The target is diphthamide biosynthesis protein 3.

Target sequence: MSVFHDEVEIEDFEYDEETETYSYPCPCGDRFLITREDLENGEDVATCPSCSLIIRVIYDQEQFVCGEVVSAPTSKELVKC

Starting antibody Fv, numbered sequentially along each chain: VH: QVQLQESGPGLVAPSQSLSITCTVSGFSHGIRGMNWVRQPPGKGLEWLGMIYSDGDTLYNSALKSRLSISKDNSKSQVFLKMNSLHTDDTARYYCARTRHGFLGYWGQGTTLTVSS VL: DIVLTQSPASLSASVGETVTITCRASGNINNLLAWYQQKQGKSPQLLVYSASNLADGVPSRFSGSGSGTQYSLKINSLQPEDFGSYYCQHGYLGLSTFGGGTKLEIK

Backbone model:
């Protein structure tokens, strides 16, 4: 069983489009990191490169695309692997 | 608006069990990061335990054998149960939710008196 | 387990004074420390998180500092609404503990 410092919604992360990485401030002074690819693969743990703290990322897994777009005029766009 | 409200029995006899409910509103994505803290009259704060979004729990090691924390996402409720009550368990009981990894949102608390 | 020793246990001060409350940890807690204010009859409120960050809405006269095992909460230019009890808290590896508290009273 992992011990998380916090559980944080993905909407509260900062996103860097160039590296496709979400980040969130860590108490140690660095940032917790999780990539878009990690989220698409179902990962929900952001880690800090400078310390052992982790946080759980709360997100809707269907928001993160792994290769296919399904659209309909009257419904939400669905994307899955 | 995040809101937390505790409800409990108020008065309980020694050796019986406590059940307190925390009703939660104003969150998206279900219940997460919920903690229980108590405060005896005129004394300090004591952390009791917590429940994560996935249902995993952590407990104060001194009280672990008597505590149980659970939740029901469909009712937006978190539950604290404590067995084998003592007069020393008389306190105000708070639920609290994490923000920035610490207790950023608090309920008003509910008072439990353990008396014969 | 980490033990937090908070001092002083009580403190009398006048409006306009500056006070400092300290919290000492039995081992290095790497800034995993928060400060709470509790006014009489009310729930605690988060003031400072991760040693030095002010929570939303907290006046700038409050500040947190420290590292390792030694942490402080400083209140500049005390206001009437600042009297009450103050608690430090450590939360690491899922184990959370509070200091014994400091009661700040009007002189």
């Amino acid at each position: 069983m992992s011990v998380f410092h916090d559980e944080v919604e993905i909407e509260d992360f900062e996103y860097d489009e160039e590296t496709e990485t979400y980040s969130y401030p860590c108490p140690c002074g660095d940032r917790f990191l999780i990539t878009r690819e990690d989220l698409e693969n179902g990962e929900d743990v952001a880690t800090c490169p400078s310390c052992s703290l982790i946080i759980r990322v709360i997100y809707d897994q269907e928001q993160f695309v792994c290769g296919e777009v399904v659209s309909a005029p009257t419904s939400k766009e669905l994307v899955k692997c | 608006q995040v809101q937390l409200q505790e409800s409990g029995p108020g008065l309980v006899a020694p050796s019986q069990s406590l059940s307190i409910t925390c009703t939660v509103s104003g969150f998206s994505h279900g219940i997460r990061g919920m903690n229980w803290v108590r405060q005896p009259p005129g004394k300090g704060l004591e952390w009791l335990g917590m429940i994560y979004s996935d249902g995993d729990t952590l407990y104060n090691s001194a009280l672990k054998s008597r505590l149980s924390i659970s939740k029901d996402n469909s009712k937006s409720q978190v539950f604290l149960k404590m067995n084998s009550l003592h007069t020393d368990d008389t306190a105000r009981y708070y639920c609290a939710r994490t923000r920035h990894g610490f207790l950023g949102y608090w309920g008003q608390g509910t008072t439990l008196t353990v008396s014969s | 387990d980490i033990v937090l020793t908070q001092s002083p246990a009580s403190l009398s001060a006048s409006v306009g004074e500056t006070v400092t409350i300290t919290c000492r940890a039995s081992g290095n807690i790497n800034n995993l420390l928060a400060w709470y204010q509790q006014k009489q009859g009310k729930s605690p409120q988060l003031l400072v998180y991760s040693a030095s960050n002010l929570a939303d809405g907290v006046p700038s006269r409050f500040s947190g500092s420290g590292s390792g095992t030694q942490y402080s909460l400083k209140i500049n230019s005390l206001q009437p609404e600042d009297f009450g009890s103050y608690y430090c808290q450590h939360g690491y590896l899922g184990l959370s503990t509070f200091g014994g508290g400091t009661k700040l009273e009007i002189k």

Every structure and binding outcome here is a computed prediction, and none is measured.

## Step 1: Two tyrosines and a glycine

Heavy Y52→F, heavy G101→R and light Y92→F are made together. Heavy Y52 lies against target F4 and E7 and hydrogen-bonds to the F4 backbone, the heavy G101 backbone bonds to target D6, and light Y92 touches target L53.

These substitutions greatly decrease predicted affinity, so the starting design stays. The variant cannot be placed reliably on the target, leaving no contacts to explain the loss.

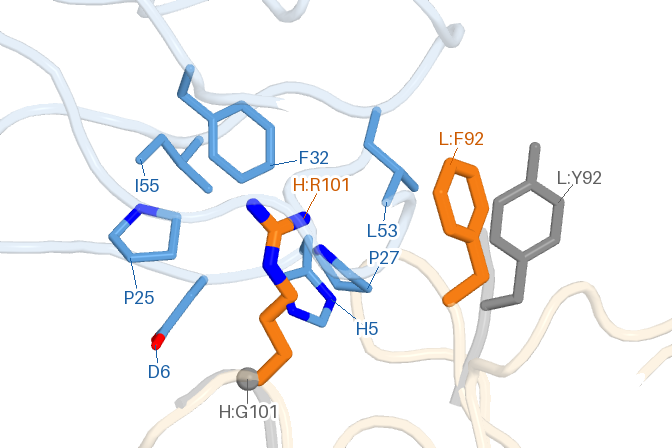
Heavy G101→R and light Y92→F are overlaid on the earlier pose near target D6 and L53, with old side chains gray, new ones orange and target residues blue. Only one of the repeated predictions is pictured each time, with dashes for its possible hydrogen bonds; some don't hold up in repeat predictions, and the text doesn't count them.

## Step 2: Heavy position 29

Heavy H29→Y changes a CDR-H1 residue that rests against target E9 and I58.

The variant is predicted to engage the target more strongly and becomes the best design so far. Tyrosine keeps those neighbors, reaches target E11 and Y59, and hydrogen-bonds to E11. Its longer reach and hydroxyl probably outweigh the losses elsewhere, which include salt bridges from heavy R32 to target D6 and heavy R97 to target E9.

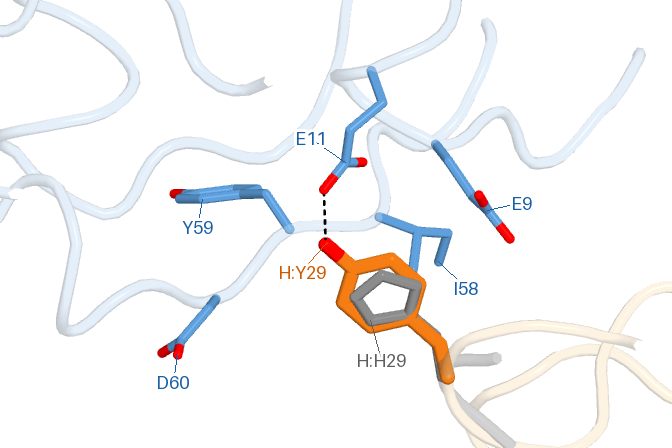
Heavy H29→Y is shown with target E9, E11, I58 and Y59.

## Step 3: CDR-H3 and two light loops

Heavy H100→R accompanies light L32→N and G91→S. Heavy H100 bonds through its backbone to target D6, light L32 sits against target P27 and L53, and light G91 has no lasting contact.

Predicted binding is much weakened, and the substitutions are dropped. Arginine preserves the backbone bond, but asparagine only grazes the target, and heavy D56 and L58 leave target M1. A polar amide may suit the nonpolar P27 and L53 poorly, although its effect is not isolated.

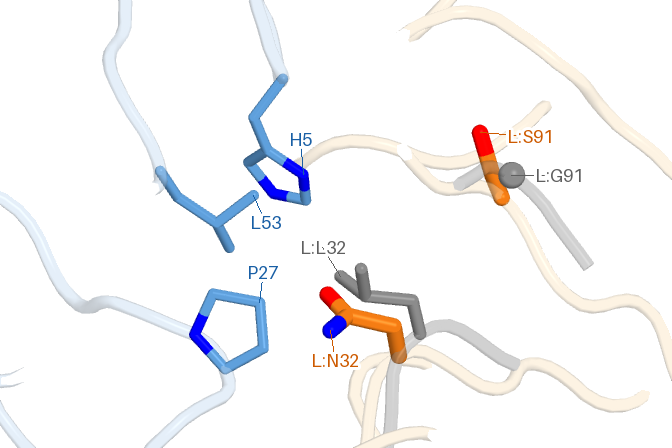
Light L32→N and G91→S are shown with target H5, P27 and L53.

## Step 4: Two asparagines and a lysine

Next come heavy Y52→N, S53→N and R97→K. In CDR-H2, Y52 covers target M1, F4 and E7, while S53 hydrogen-bonds to target E7 and R56. Heavy R97 has no regular partner.

The set renders the modelled binder less sticky toward the target and is discarded. Heavy N52 hardly reaches the target, and heavy N53 meets target I58 but retains only its backbone bond to E7. Losing the ring and the serine hydroxyl plausibly explains the decline.

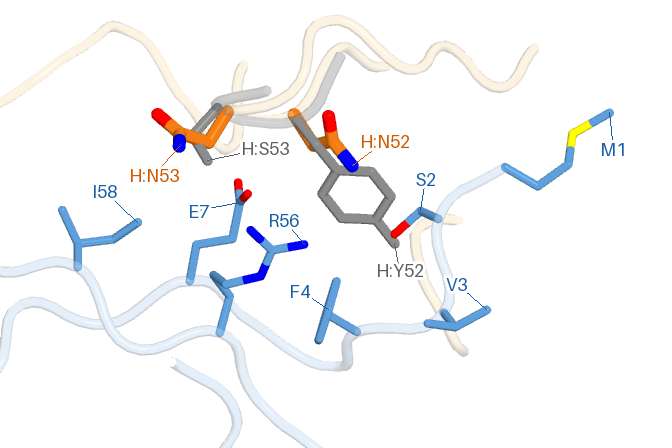
Heavy Y52→N and S53→N appear beside target M1, F4, E7 and R56.

## Step 5: Heavy positions 29, 58 and 98

Heavy Y29→H joins heavy L58→A and T98→R. The tyrosine contacts target E9, E11, I58 and Y59, the leucine touches target M1, and the threonine brushes target D6.

With these substitutions, the binder is expected to hold the target less firmly, so the step 2 design stays. The binder sits differently, with heavy H29 bonding to target D60 and heavy A58 out of contact. A salt bridge from heavy R98 to target D6 apparently fails to compensate.

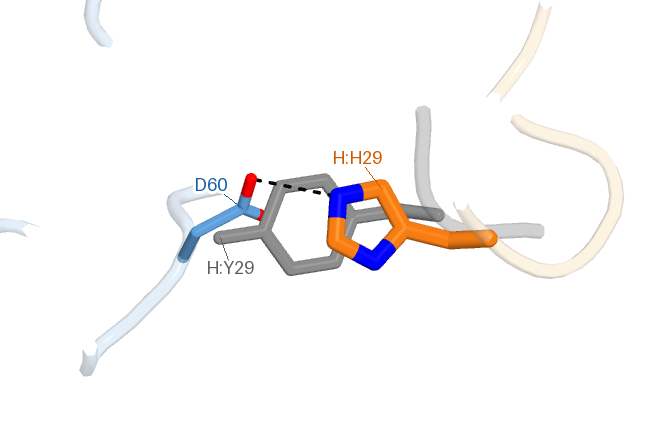
Heavy Y29→H is shown near target D60, with the old binder overlaid on the new pose.

## Step 6: A ring in CDR-H3

Heavy G101→F adds a ring where glycine offers only a backbone hydrogen bond to target D6.

As a result, predicted affinity decreases, and glycine stays. Phenylalanine keeps the bond and lies against target H5, D6, Y24, P27 and F32. These gains do not explain the loss, though accommodating the ring might strain the loop.

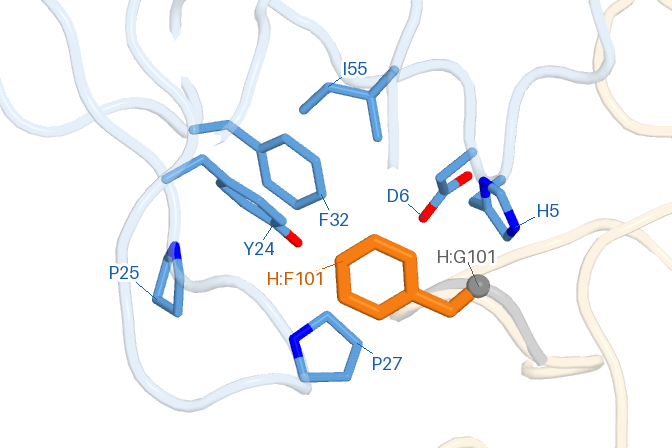
Heavy G101→F is shown among target H5, D6, Y24, P27 and F32.

## Step 7: Two positive charges

Heavy S53→K and light S50→R replace two serines. The first hydrogen-bonds to target E7 and R56, and the second touches target P27.

The change sharply decreases the binder's computed affinity and is not kept. No dependable bound arrangement emerges. Lysine could crowd the site or repel target R56, but the arginine could also be responsible.

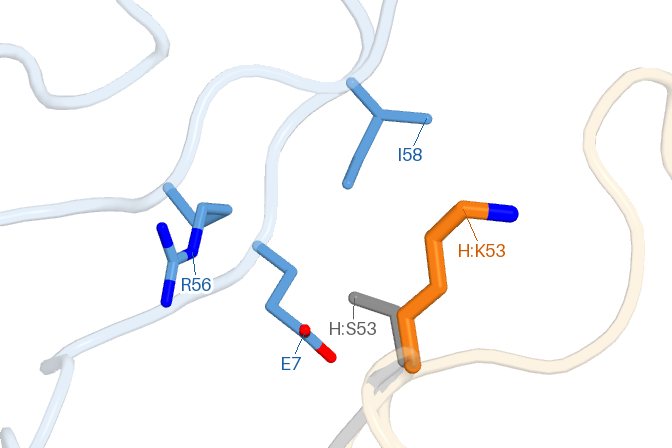
Heavy S53→K appears with target E7, R56 and I58.

## Step 8: Heavy positions 33, 53 and 56

The substitutions are heavy G33→V, S53→Q and D56→I. The glycine backbone bonds to target E7, the serine bonds to target E7 and R56, and the aspartate rests on target M1.

The variant is predicted to engage the target far less strongly than the best design so far and is set aside. Valine and isoleucine keep their predecessors' contacts, but glutamine loses the serine's side-chain bonds, as asparagine does in step 4. That is a plausible contributor, along with light L32 leaving target L53.

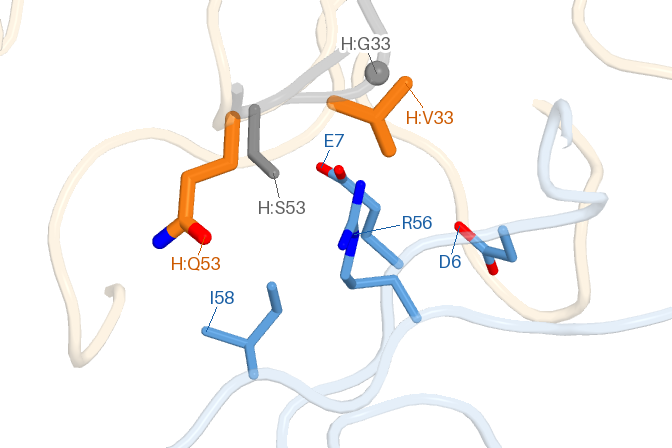
Heavy S53→Q and G33→V are shown with target D6, E7, R56 and I58.

## Step 9: Across the heavy loops

Heavy G33→L, D54→E and H100→Y are combined. The glycine and histidine backbones bond to target E7 and D6 respectively, and the aspartate forms a salt bridge with target R56.

Predicted binding is weakened, and none is retained. Leucine adds packing against target D6 and E7, and the tyrosine backbone bonds to target H5 and D6. Glutamate, however, only skims R56, making the broken salt bridge a likely cost.

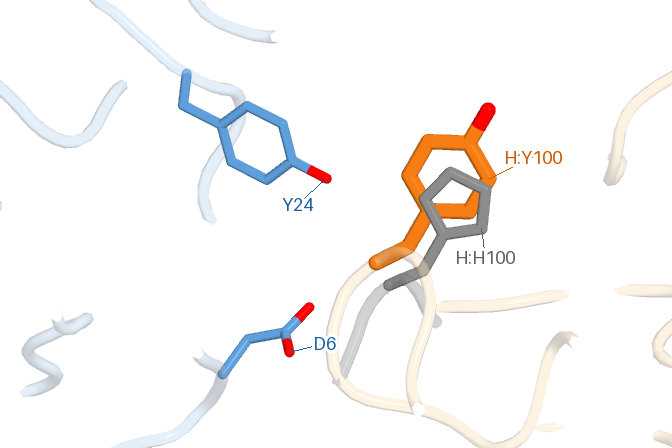
Heavy H100→Y appears beside target D6 and Y24.

## Step 10: Alanine and glycine

Heavy G101→A is paired with light L93→G. The glycine backbone bonds to target D6, while the leucine scarcely meets target V3.

The pair renders the modelled binder stickier, and both substitutions enter the best design so far. Alanine keeps the bond and nestles against target H5 and D6, while light G93 remains peripheral. Heavy R97 regains its salt bridge to target E9, though heavy H100 loses its bond to D6. A snug methyl group may be the benefit, but the two effects cannot be separated.

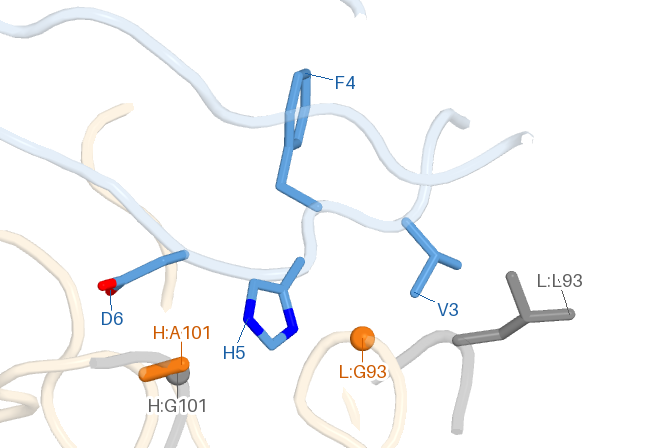
Heavy G101→A and light L93→G are shown with target V3, H5 and D6.

## Step 11: Leucine in CDR-H3

Heavy A101→L enlarges the side chain lying against target H5 and D6.

With leucine, the binder is predicted to hold the target less firmly, so alanine stays. Like phenylalanine, leucine keeps the backbone bond and extends to target Y24, P27 and F32. The two single substitutions suggest that bulk here carries a cost the contacts do not reveal.

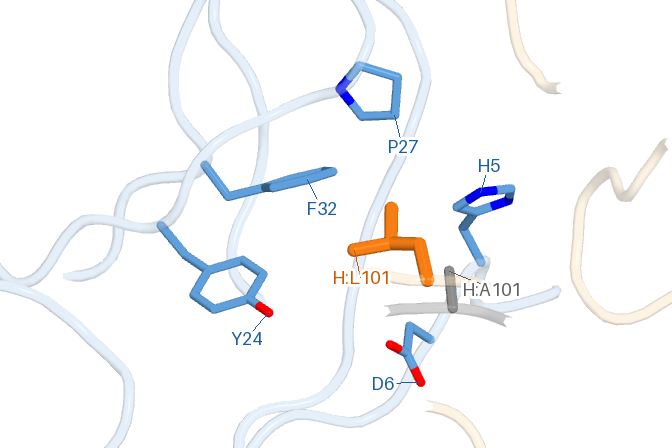
Heavy A101→L is shown among target H5, D6, Y24, P27 and F32.

## Step 12: Heavy positions 29, 32 and 56

Heavy Y29→W comes with heavy R32→N and D56→K. The tyrosine spans target E9, E11, I58 and Y59. The arginine forms a salt bridge with target E9 and bonds to the target E7 backbone, and the aspartate touches target M1.

As a result, computed affinity falls steeply, and the set is dropped. Tryptophan preserves the tyrosine's contacts, but asparagine loses the arginine's polar links and lysine slips from M1. Removing a positive charge beside this acidic strand probably contributes.

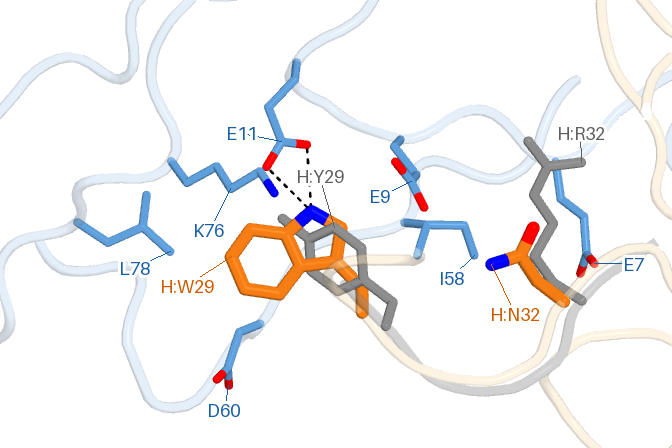
Heavy Y29→W and R32→N appear with target E7, E9, E11 and I58.

## Step 13: Light position 32

Light L32→V shortens the CDR-L1 side chain that meets target P27 and L53.

The change leaves predicted affinity about the same, and leucine is retained. Valine keeps P27 and trades L53 for target H5, while light N31 and S50 pick up contacts with P27. This patch seems to tolerate either nonpolar shape.

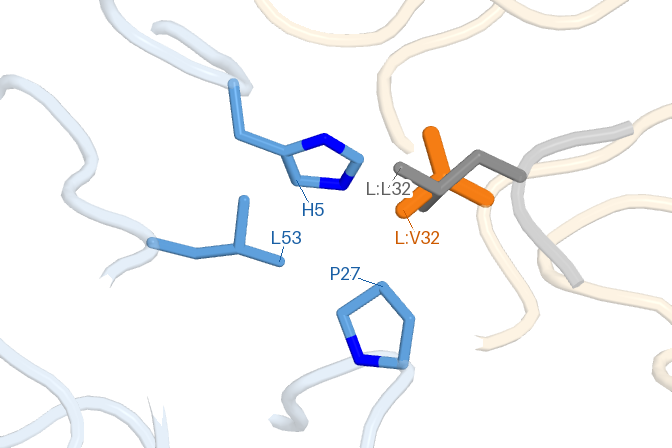
Light L32→V is shown with target H5, P27 and L53.

## Step 14: Two smaller residues

Heavy D54→S and A101→G trim the aspartate paired with target R56 and the alanine resting on target H5 and D6.

The variant is expected to engage the target less strongly than the best design so far and is discarded. Serine cannot form the salt bridge, heavy S53 loses its bond to R56, and glycine keeps only its backbone bond. Either substitution could account for the decline.

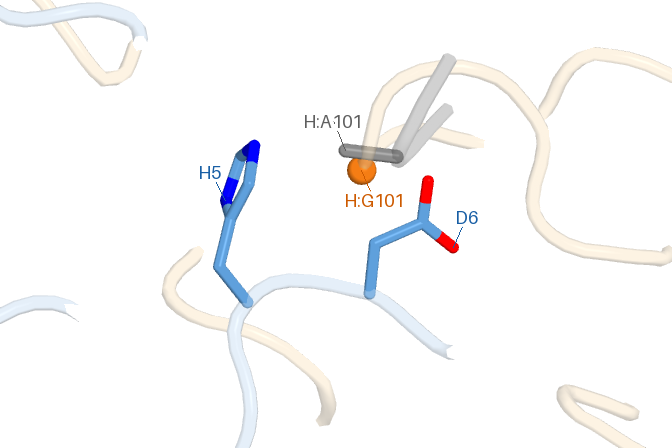
Heavy A101→G appears beside target H5 and D6.

## Step 15: A longer acid

Heavy D54→E, now alone, lengthens the salt-bridge partner of target R56 without altering its charge.

Predicted binding is weakened, so aspartate stays. Glutamate still touches R56 but loses the bridge and approaches the negatively charged target D44. Heavy S53 also releases R56. The extra methylene appears to put the charge in a less favorable place.

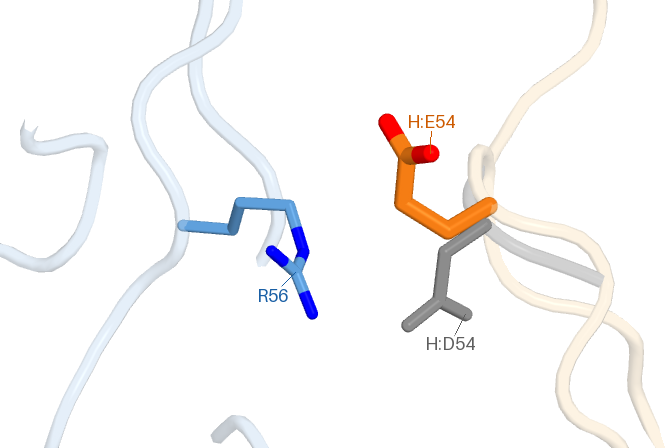
Heavy D54→E is shown with target R56.

## Step 16: CDR-H1 and CDR-L3

Heavy G33→M and M34→V accompany light G91→N. Of the old residues, only heavy G33 has a persistent contact, its backbone bond to target E7.

The set renders the modelled binder stickier and is carried forward. Methionine loses that bond but lies along target D6 and E7. Heavy V34 makes no lasting contact, and light N91 just grazes target H5. The flexible methionine may fit the strand well, but valine and leucine also pack here in combinations predicted to bind more weakly, so the credit remains unassigned.

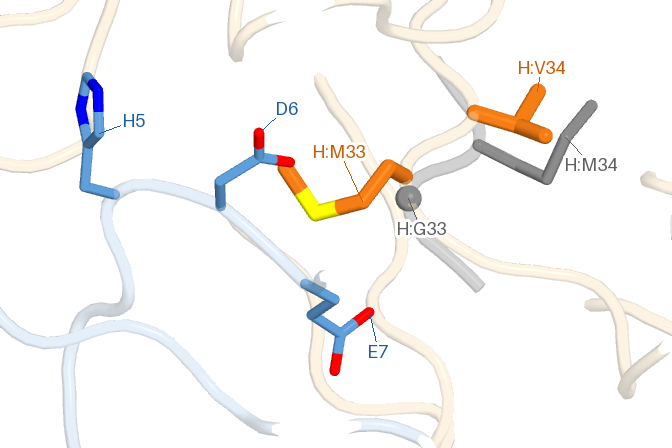
Heavy G33→M and M34→V are shown with target H5, D6 and E7.

## The resulting design

The best design overall carries heavy H29→Y, G33→M, M34→V and G101→A with light G91→N and L93→G. It is predicted to bind far better than the start, and its interface is modelled with confidence.

Final sequence: VH: QVQLQESGPGLVAPSQSLSITCTVSGFSYGIRMVNWVRQPPGKGLEWLGMIYSDGDTLYNSALKSRLSISKDNSKSQVFLKMNSLHTDDTARYYCARTRHAFLGYWGQGTTLTVSS VL: DIVLTQSPASLSASVGETVTITCRASGNINNLLAWYQQKQGKSPQLLVYSASNLADGVPSRFSGSGSGTQYSLKINSLQPEDFGSYYCQHNYGGLSTFGGGTKLEIK

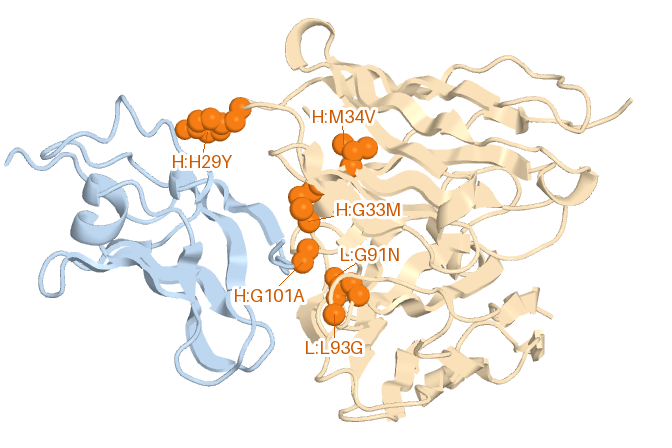
The final complex shows the target in pale blue and the binder in pale orange, with side chains that differ from the start as orange spheres.

## What the target wants

The predictions favor a heavy chain that follows the target's acidic stretch from D6 to E11. Tyrosine at heavy 29 reaches target E11, arginine at heavy 32 pairs with target E9, and methionine at heavy 33 is accommodated over target D6 and E7. Heavy 101 appears to need a small residue, such as alanine, beside target H5 and D6.

In CDR-H2, they favor tyrosine at heavy 52 against target F4, serine at heavy 53 bonding to target E7 and R56, and the short aspartate at heavy 54 opposite R56. At light 32, nonpolar leucine or valine suits target P27.

The clearest things to avoid, each tested alone, are phenylalanine or leucine at heavy 101 and glutamate at heavy 54. Combined substitutions argue more tentatively against enlarging heavy S53, replacing heavy Y52 or R32, or making light 32 polar.